# Mutations at the interface between a minibinder and a Streptomyces family I36 protein

The site on this target, a peptidase inhibitor family I36 protein from Streptomyces, poses a problem of mixed chemistry. Aromatic and proline rings lie among acidic and polar groups, many of them on loops, so a binder has to cover nonpolar surface without leaving buried polar atoms unpaired.

Target sequence: MRKKITTLLSVGAMIAGTTVMSATDASAAYSQCPVNEFCIWDNSGYDVLLAYSSKPQPNVGDGRNDRMTSYWNQTDMWISIYDHEDFSRCMLRVEPGGSDAVVDSKINDRLTSFKPGYCETIGTEFSHL

Starting binder, a helical design of 69 residues: DEERRLFERYRDEIVELARRLLAAEPDPARREGYRFLARNPRRFLRSIVRGEGIAEVVRRLERRREALA

Predicted structure:
């Protein structure tokens, strides 16, 4: 199956225009993150977008939690990410503009909540990060 | 080059806006963000230039400054 984005626009783009859409698809993993949002992806290298928000997310939801491997904070705020729902057990404070194509193994596949802010206490397991 | 000049122009503008906002902003999460921007404009800008977000960040900071006035 063609990429979902490609089928939406590929018919109009023609082969040369479709190569533009294909090129955008190669760079689109990063560009899938809307301006001023915090974005999380399932795989390393900004592959398979899971969610984005610039507001508190007390639970990213079934099918999304415990999957994040990469992130990009395209906001001008610190974003704190948490192991548990409801902003429990802070793992990392992400600086404005901060990104990571492959998070530390202690964080990988654990994110359940996140929100703007600078969490006061990093869980002991994550304090060396 | 043109990227360098654009970067330098926005760098100075963001630092100035962030400093003004840091002095007025009551929300701790936003204040810490402005503090980071004022101290690390290059690191921040290099990240968001790929998202075409520089102009939008500047507009958002100006709107916030106006709202706090």
């Amino acid at each position: 199956m063609r990429k979902k984005i490609t089928t939406l626009l590929s018919v109009g783009a023609m082969i040369a225009g479709t190569t533009v859409m294909s090129a955008t698809d190669a760079s689109a993993a990063y560009s899938q993150c809307p301006v001023n949002e915090f974005c999380i992806w399932d795989n390393s290298g900004y592959d398979v977008l899971l969610a984005y928000s610039s507001k508190p997310q007390p639970n990213v939801g079934d099918g999304r939690n415990d999957r994040m491997t990469s992130y990009w904070n395209q906001t001008d705020m610190w974003i704190s990410i948490y192991d548990h729902e409801d902003f429990s057990r802070c793992m990392l404070r992400v600086e404005p503009g901060g990104s990571d194509a492959v998070v530390d193994s202690k964080i990988n596949d654990r994110l359940t909540s996140f929100k703007p802010g600078y969490c006061e206490t990093i869980g002991t397991e994550f304090s060396h990060l | 080059d043109e990227e360098r000049r654009l970067f330098e122009r926005y760098r100075d503008e963001i630092v100035e806006l962030a400093r003004r906002l840091l002095a007025a902003e009551p929300d701790p999460a936003r204040r810490e963000g402005y503090r980071f921007l004022a101290r690390n404009p290059r690191r921040f800008l290099r990240s968001i230039v790929r998202g075409e977000g520089i102009a939008e960040v500047v507009r958002r900071l100006e709107r916030r400054r106006e709202a706090l006035a």

All structures, and all gains, losses or ties in binding, are computed rather than measured. Each mutant is made from and compared with the template, meaning the best design so far.

## L61K

With L61K, computed binding goes down sharply. Leu61, on the binder's fourth helix, only grazes target Asp76, yet the lysine mutant cannot be placed reliably on the target. A positive charge might seem to suit the nearby aspartate, and so slight a contact does not explain the loss.

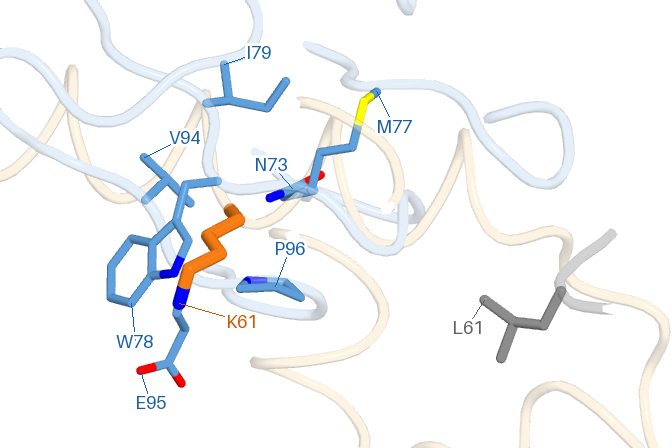
L61K laid onto the template's pose near target Met77, Trp78 and Pro96, with the old side chain gray, the new one orange and target residues blue. The close-ups each come from a single predicted structure, whose polar contacts are dashed; a bond that most other predictions lack is treated as absent in the text.

## E32K+L37Q+F44V

The E32K+L37Q+F44V mutant is predicted to bind far worse. In the template, the backbone of Glu32 hydrogen-bonds to target Trp78, while Leu37 and Phe44 both rest against target Asp76 and Pro96. The mutant yields no dependable complex. A more polar residue at 37 and a smaller one at 44 may weaken the shared patch, but their effects cannot be separated from the charge reversal at 32.

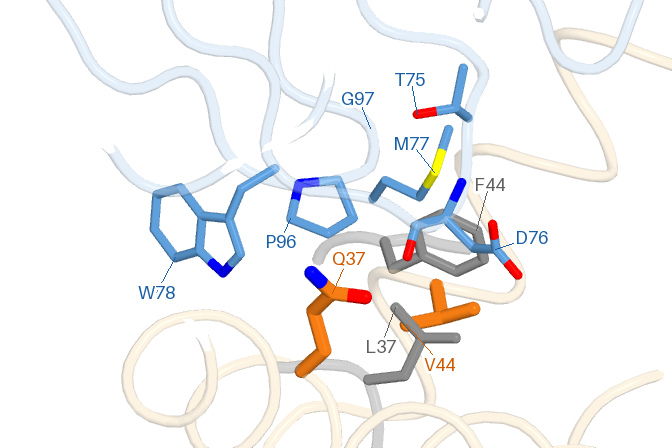
F44V and L37Q laid onto the template's pose beside target Asp76, Pro96 and Gly97.

## S47G

S47G is predicted to bind much more tightly and becomes the template. Ser47, on the binder's third helix, hydrogen-bonds to target Trp72 and to the backbone of target Gly97, against which it also lies. Glycine gives up the Gly97 contacts and bonds to Trp72 through its own backbone. Removing the side chain plausibly lets the helix sit closer to these target strands, which may be worth more than the serine's interactions.

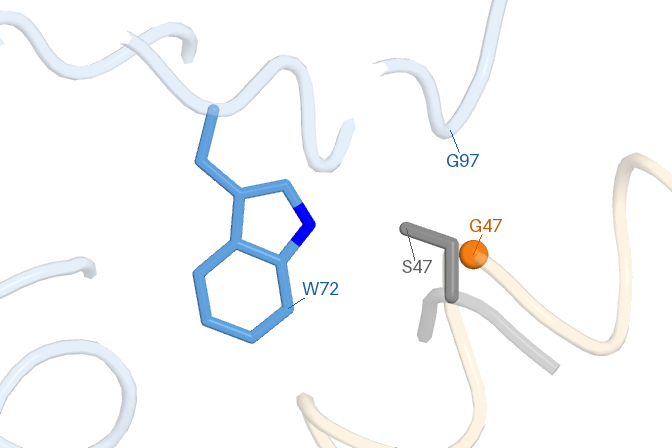
S47G with target Trp72 and Gly97.

## G47N+G53V+V57N

By the model, G47N+G53V+V57N is far less likely to bind. Asparagine restores a side chain where the binder's backbone meets target Trp72, while Gly53 and Val57, on the binder's fourth helix, have no lasting target contact to lose. No clear binding mode emerges. Crowding at 47 is one possible cause, though either of the other mutations could contribute.

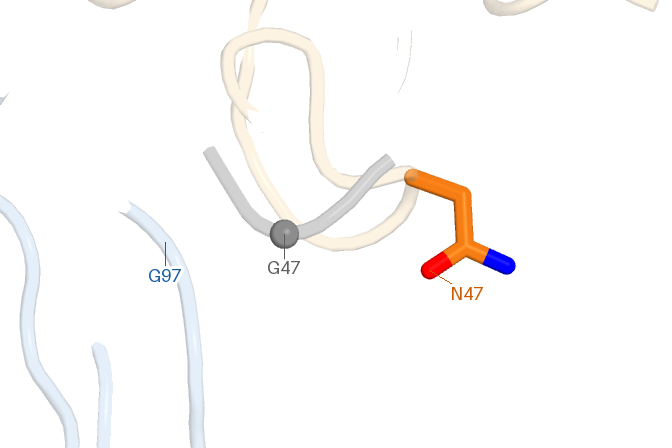
G47N laid onto the template's pose next to target Gly97.

## G53L

Computed binding falls steeply with G53L. Binder Gly53 makes no persistent contact, whereas leucine reaches target Val35. Elsewhere, binder Phe44 gains contact with target Gly97, and binder Arg50 stops resting on target Trp72. The extra bulk may alter how the binder sits, and new contacts evidently do not guarantee a better prediction.

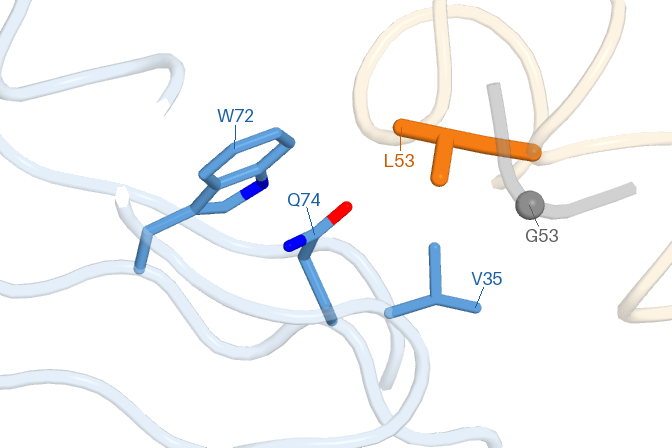
G53L with target Val35, Trp72 and Gln74.

## A29N

A29N leaves computed binding about the same, and the template keeps its alanine. This residue on the binder's second helix trades contact with target Pro116 for the adjacent Gly117. Binder Ile48 and Arg50 also lose their packing against target Gly97 and Trp72, respectively. The interface appears to absorb a modest polar side chain here with no net benefit.

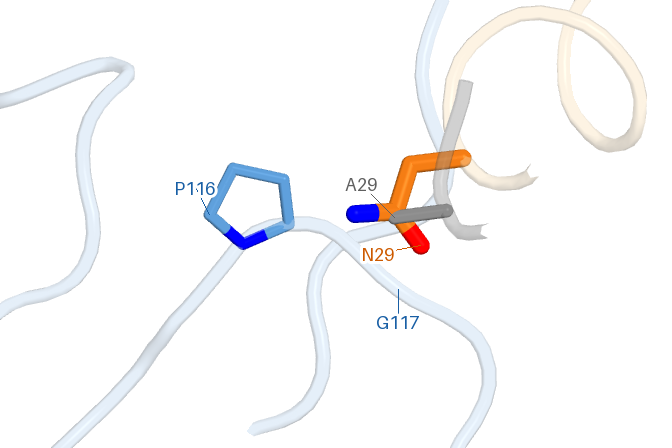
A29N with target Pro116 and Gly117.

## R43L

The R43L mutant is predicted to bind much more weakly. Arg43, on the binder's third helix, lies along target Glu95 and forms a salt bridge with it. Leucine is shorter and uncharged, and the model finds no convincing placement for the mutant. The likely cost is leaving the carboxylate without its partner.

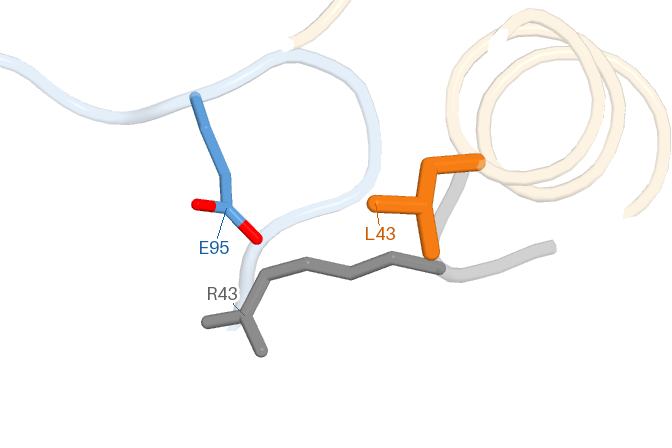
R43L laid onto the template's pose opposite target Glu95.

## F36L

F36L sends computed binding far down. From the binder's second helix, Phe36 contacts target Trp78, Glu95 and Pro96, whereas the leucine mutant has no well-defined bound position. Leucine is also hydrophobic, so the size and flat face of the ring probably matter in spanning the tryptophan and proline.

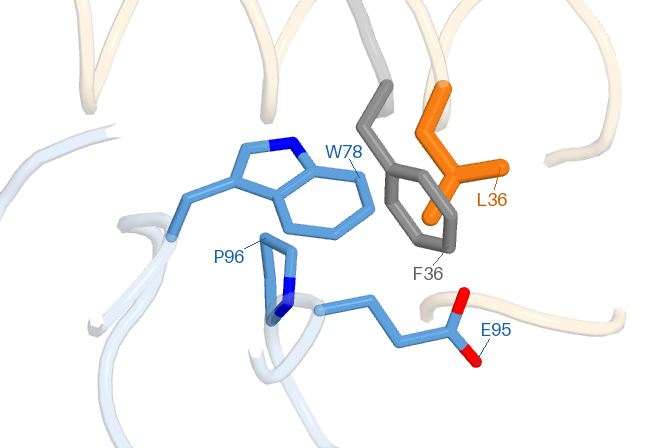
F36L with target Trp78, Glu95 and Pro96.

## G53I

With G53I, the design is much less likely to bind, by the model. The binder's glycine has no stable target contact, but isoleucine in its place leaves the complex poorly defined. Together with G53L, this suggests that the fourth helix has little room for a bulky residue here.

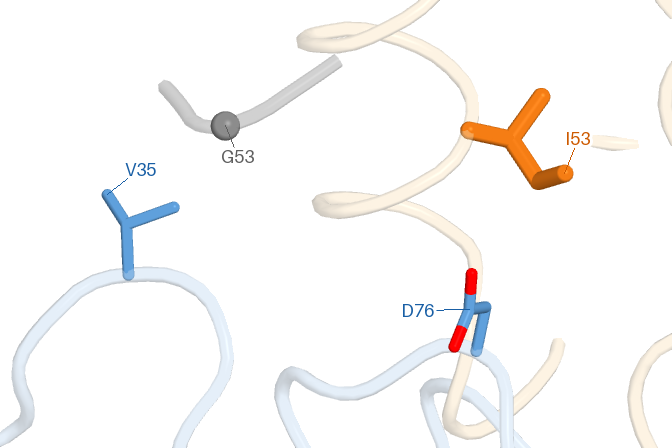
G53I laid onto the template's pose near target Val35 and Asp76.

## A29L

A29L is predicted to bind far worse. The binder adopts a different pose, in which its residue 29 leaves target Pro116 for a patch that includes target Tyr30, Tyr46 and Trp72. Since the similarly sized asparagine is tolerated, leucine's hydrophobicity may be what favors this other arrangement.

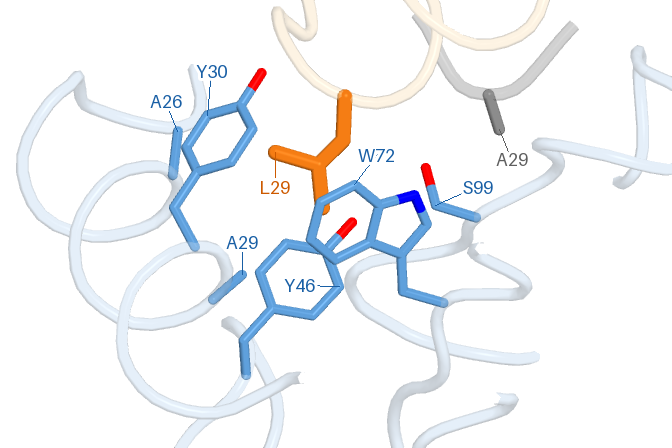
A29L with the template laid onto the new pose, near target Tyr30, Tyr46, Trp72 and Ser99.

## I48P

Computed binding drops heavily for I48P. Ile48 sits in the binder loop after the third helix and contacts target Gln74 and Gly97. The proline mutant does not settle into a trustworthy pose. Proline restricts the backbone and lacks an amide hydrogen, so it may distort the turn beside binder Gly47 as well as remove the isoleucine's packing.

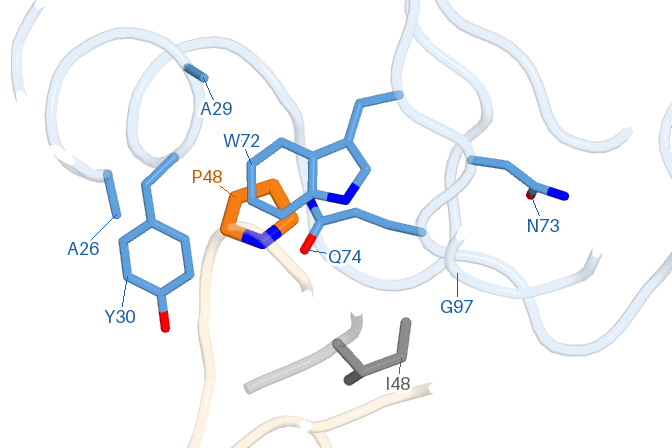
I48P laid onto the template's pose near target Trp72, Gln74 and Gly97.

## R43Y

The model predicts much weaker binding for R43Y. The salt bridge to target Glu95 disappears, and the tyrosine lies against target Asp76 in a different binding mode. Neither an aliphatic nor an aromatic residue replaces binder Arg43, which points to its charge and reach as the useful properties.

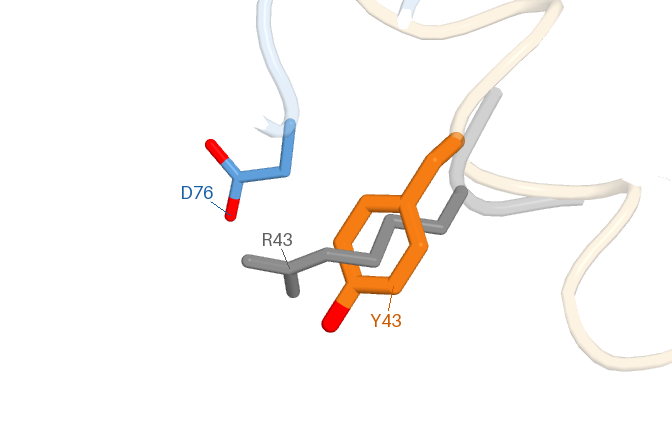
R43Y with the template laid onto the new pose, beside target Asp76.

## E32L+I48K+E52D

E32L+I48K+E52D is predicted to bind far more weakly. In the template, Glu32 engages target Trp78 and Tyr118, Ile48 meets target Gln74 and Gly97, and Glu52 brushes target Val35. The mutant docks differently, and none of the new residues holds a contact. No single mutation can be assigned the loss.

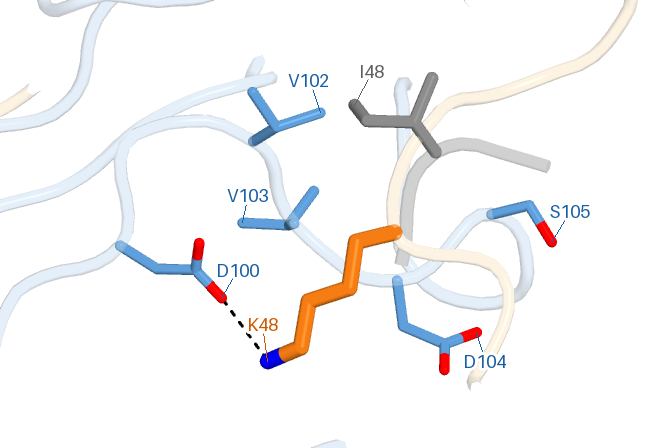
I48K with the template laid onto the new pose, near target Asp100, Val102 and Asp104.

## F36I+G51W+E52D

For F36I+G51W+E52D, computed binding goes down by a wide margin. The binder loses the Phe36 ring and gains a large indole at Gly51, which skims target Val35, Trp72 and Gln74. Binder Glu52, at the edge of target Val35, is shortened. No reliable complex forms in the model. Loss of the ring would fit the F36L result, but crowding at 51 is also plausible.

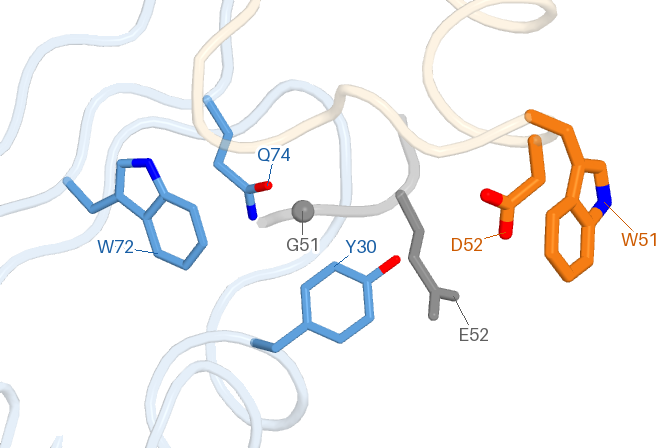
G51W and E52D laid onto the template's pose by target Tyr30, Trp72 and Gln74.

## L37I+F44M+R50E

The L37I+F44M+R50E mutant is predicted to bind much worse. Binder Ile37 keeps the leucine's contact with target Pro96 and adds Asp76, but binder Met44 only grazes Asp76, where phenylalanine covers both. Binder Glu50 lies against target Tyr30, replacing the arginine's packing with target Trp72 and hydrogen bond to target Ser99.

Elsewhere, binder Ala29 and Tyr34 pick up target Met77 and Asp76, respectively, and binder Ile48 loses target Gln74. Thinner packing at 44 may contribute, although this mutant does not isolate it.

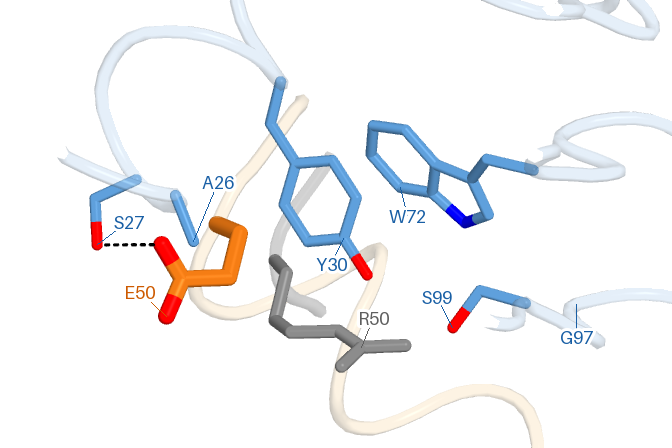
R50E with target Tyr30, Trp72 and Ser99.

## F44V

On its own, F44V lowers computed binding greatly. Valine still reaches target Pro96 from the third helix but misses target Asp76, and the binder shifts. Binder Leu37 comes away from Pro96, and binder Ile48 from target Gln74 and Gly97. The phenylalanine therefore seems to hold neighboring parts of the interface in register.

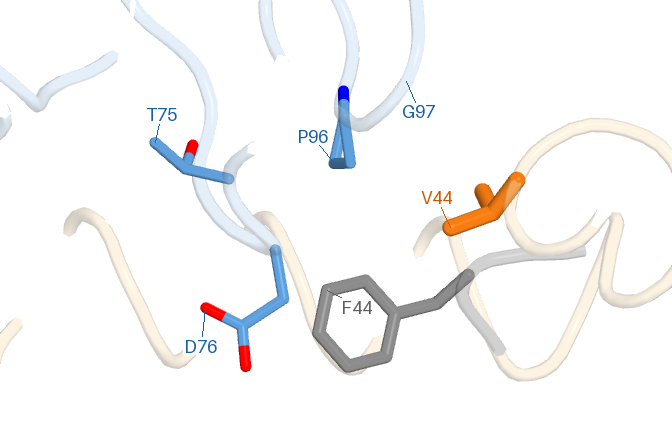
F44V with target Thr75, Asp76, Pro96 and Gly97.

## F7Y+V49A+R50D

F7Y+V49A+R50D is predicted to bind better, and all three mutations are carried forward. In the binder loop, Val49 has no lasting contact, whereas Ala49 nestles against target Tyr30 and Trp72 and makes a backbone hydrogen bond to target Gln74. Binder Asp50 gives up the arginine's contacts with target Trp72 and Ser99, and binder Ile48 loses target Gly97. Position 7, on the binder's first helix, makes no stable contact with either residue in place. The smaller side chains may let the loop approach more closely, but the gain belongs to the combination.

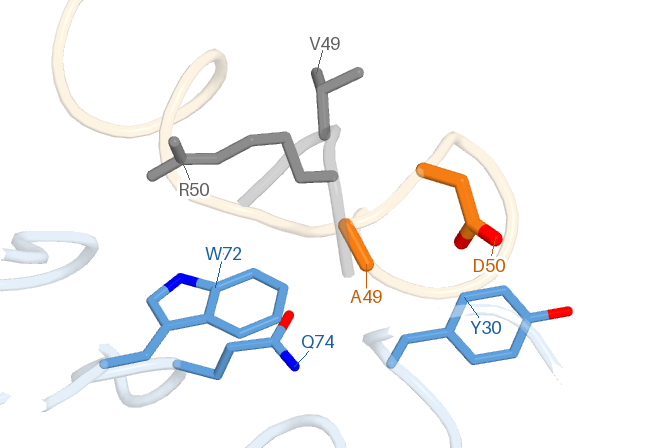
R50D and V49A with the previous template laid onto the new pose, beside target Tyr30, Trp72 and Gln74.

## F7Y+S47G+V49A+R50D

The best design overall carries F7Y+S47G+V49A+R50D. It is predicted to bind far better than the starting binder, and its interface is modelled with confidence.

Final sequence: DEERRLYERYRDEIVELARRLLAAEPDPARREGYRFLARNPRRFLRGIADGEGIAEVVRRLERRREALA

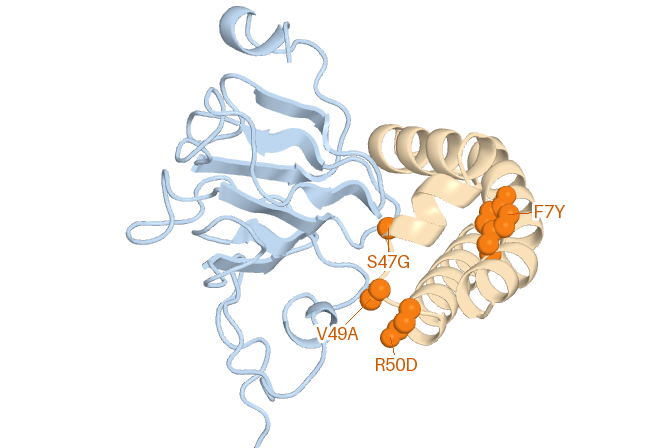
The final complex, with the target pale blue, the binder pale orange and the side chains that differ from the start as orange spheres.

## What the target wants from a binder

The predictions favor aromatic rings at binder positions 36 and 44, flanking target Pro96 and extending to target Trp78 and Asp76, with an aliphatic residue alongside at 37. They also favor arginine at 43, paired with target Glu95. The fourth helix retains Leu61 and an Arg60 salt bridge at target Asp76, and Glu56 against target Val35, although positions 56 and 60 are untested.

Around target Trp72 and Gln74, the predictions favor small binder residues that hydrogen-bond through the backbone: glycine at 47 and, as part of a combination, alanine at 49, with isoleucine between them. They disfavor bulk at 53, proline at 48, lysine at 61, leucine at 29, uncharged replacements at 43 and aliphatic substitutes for either interface phenylalanine.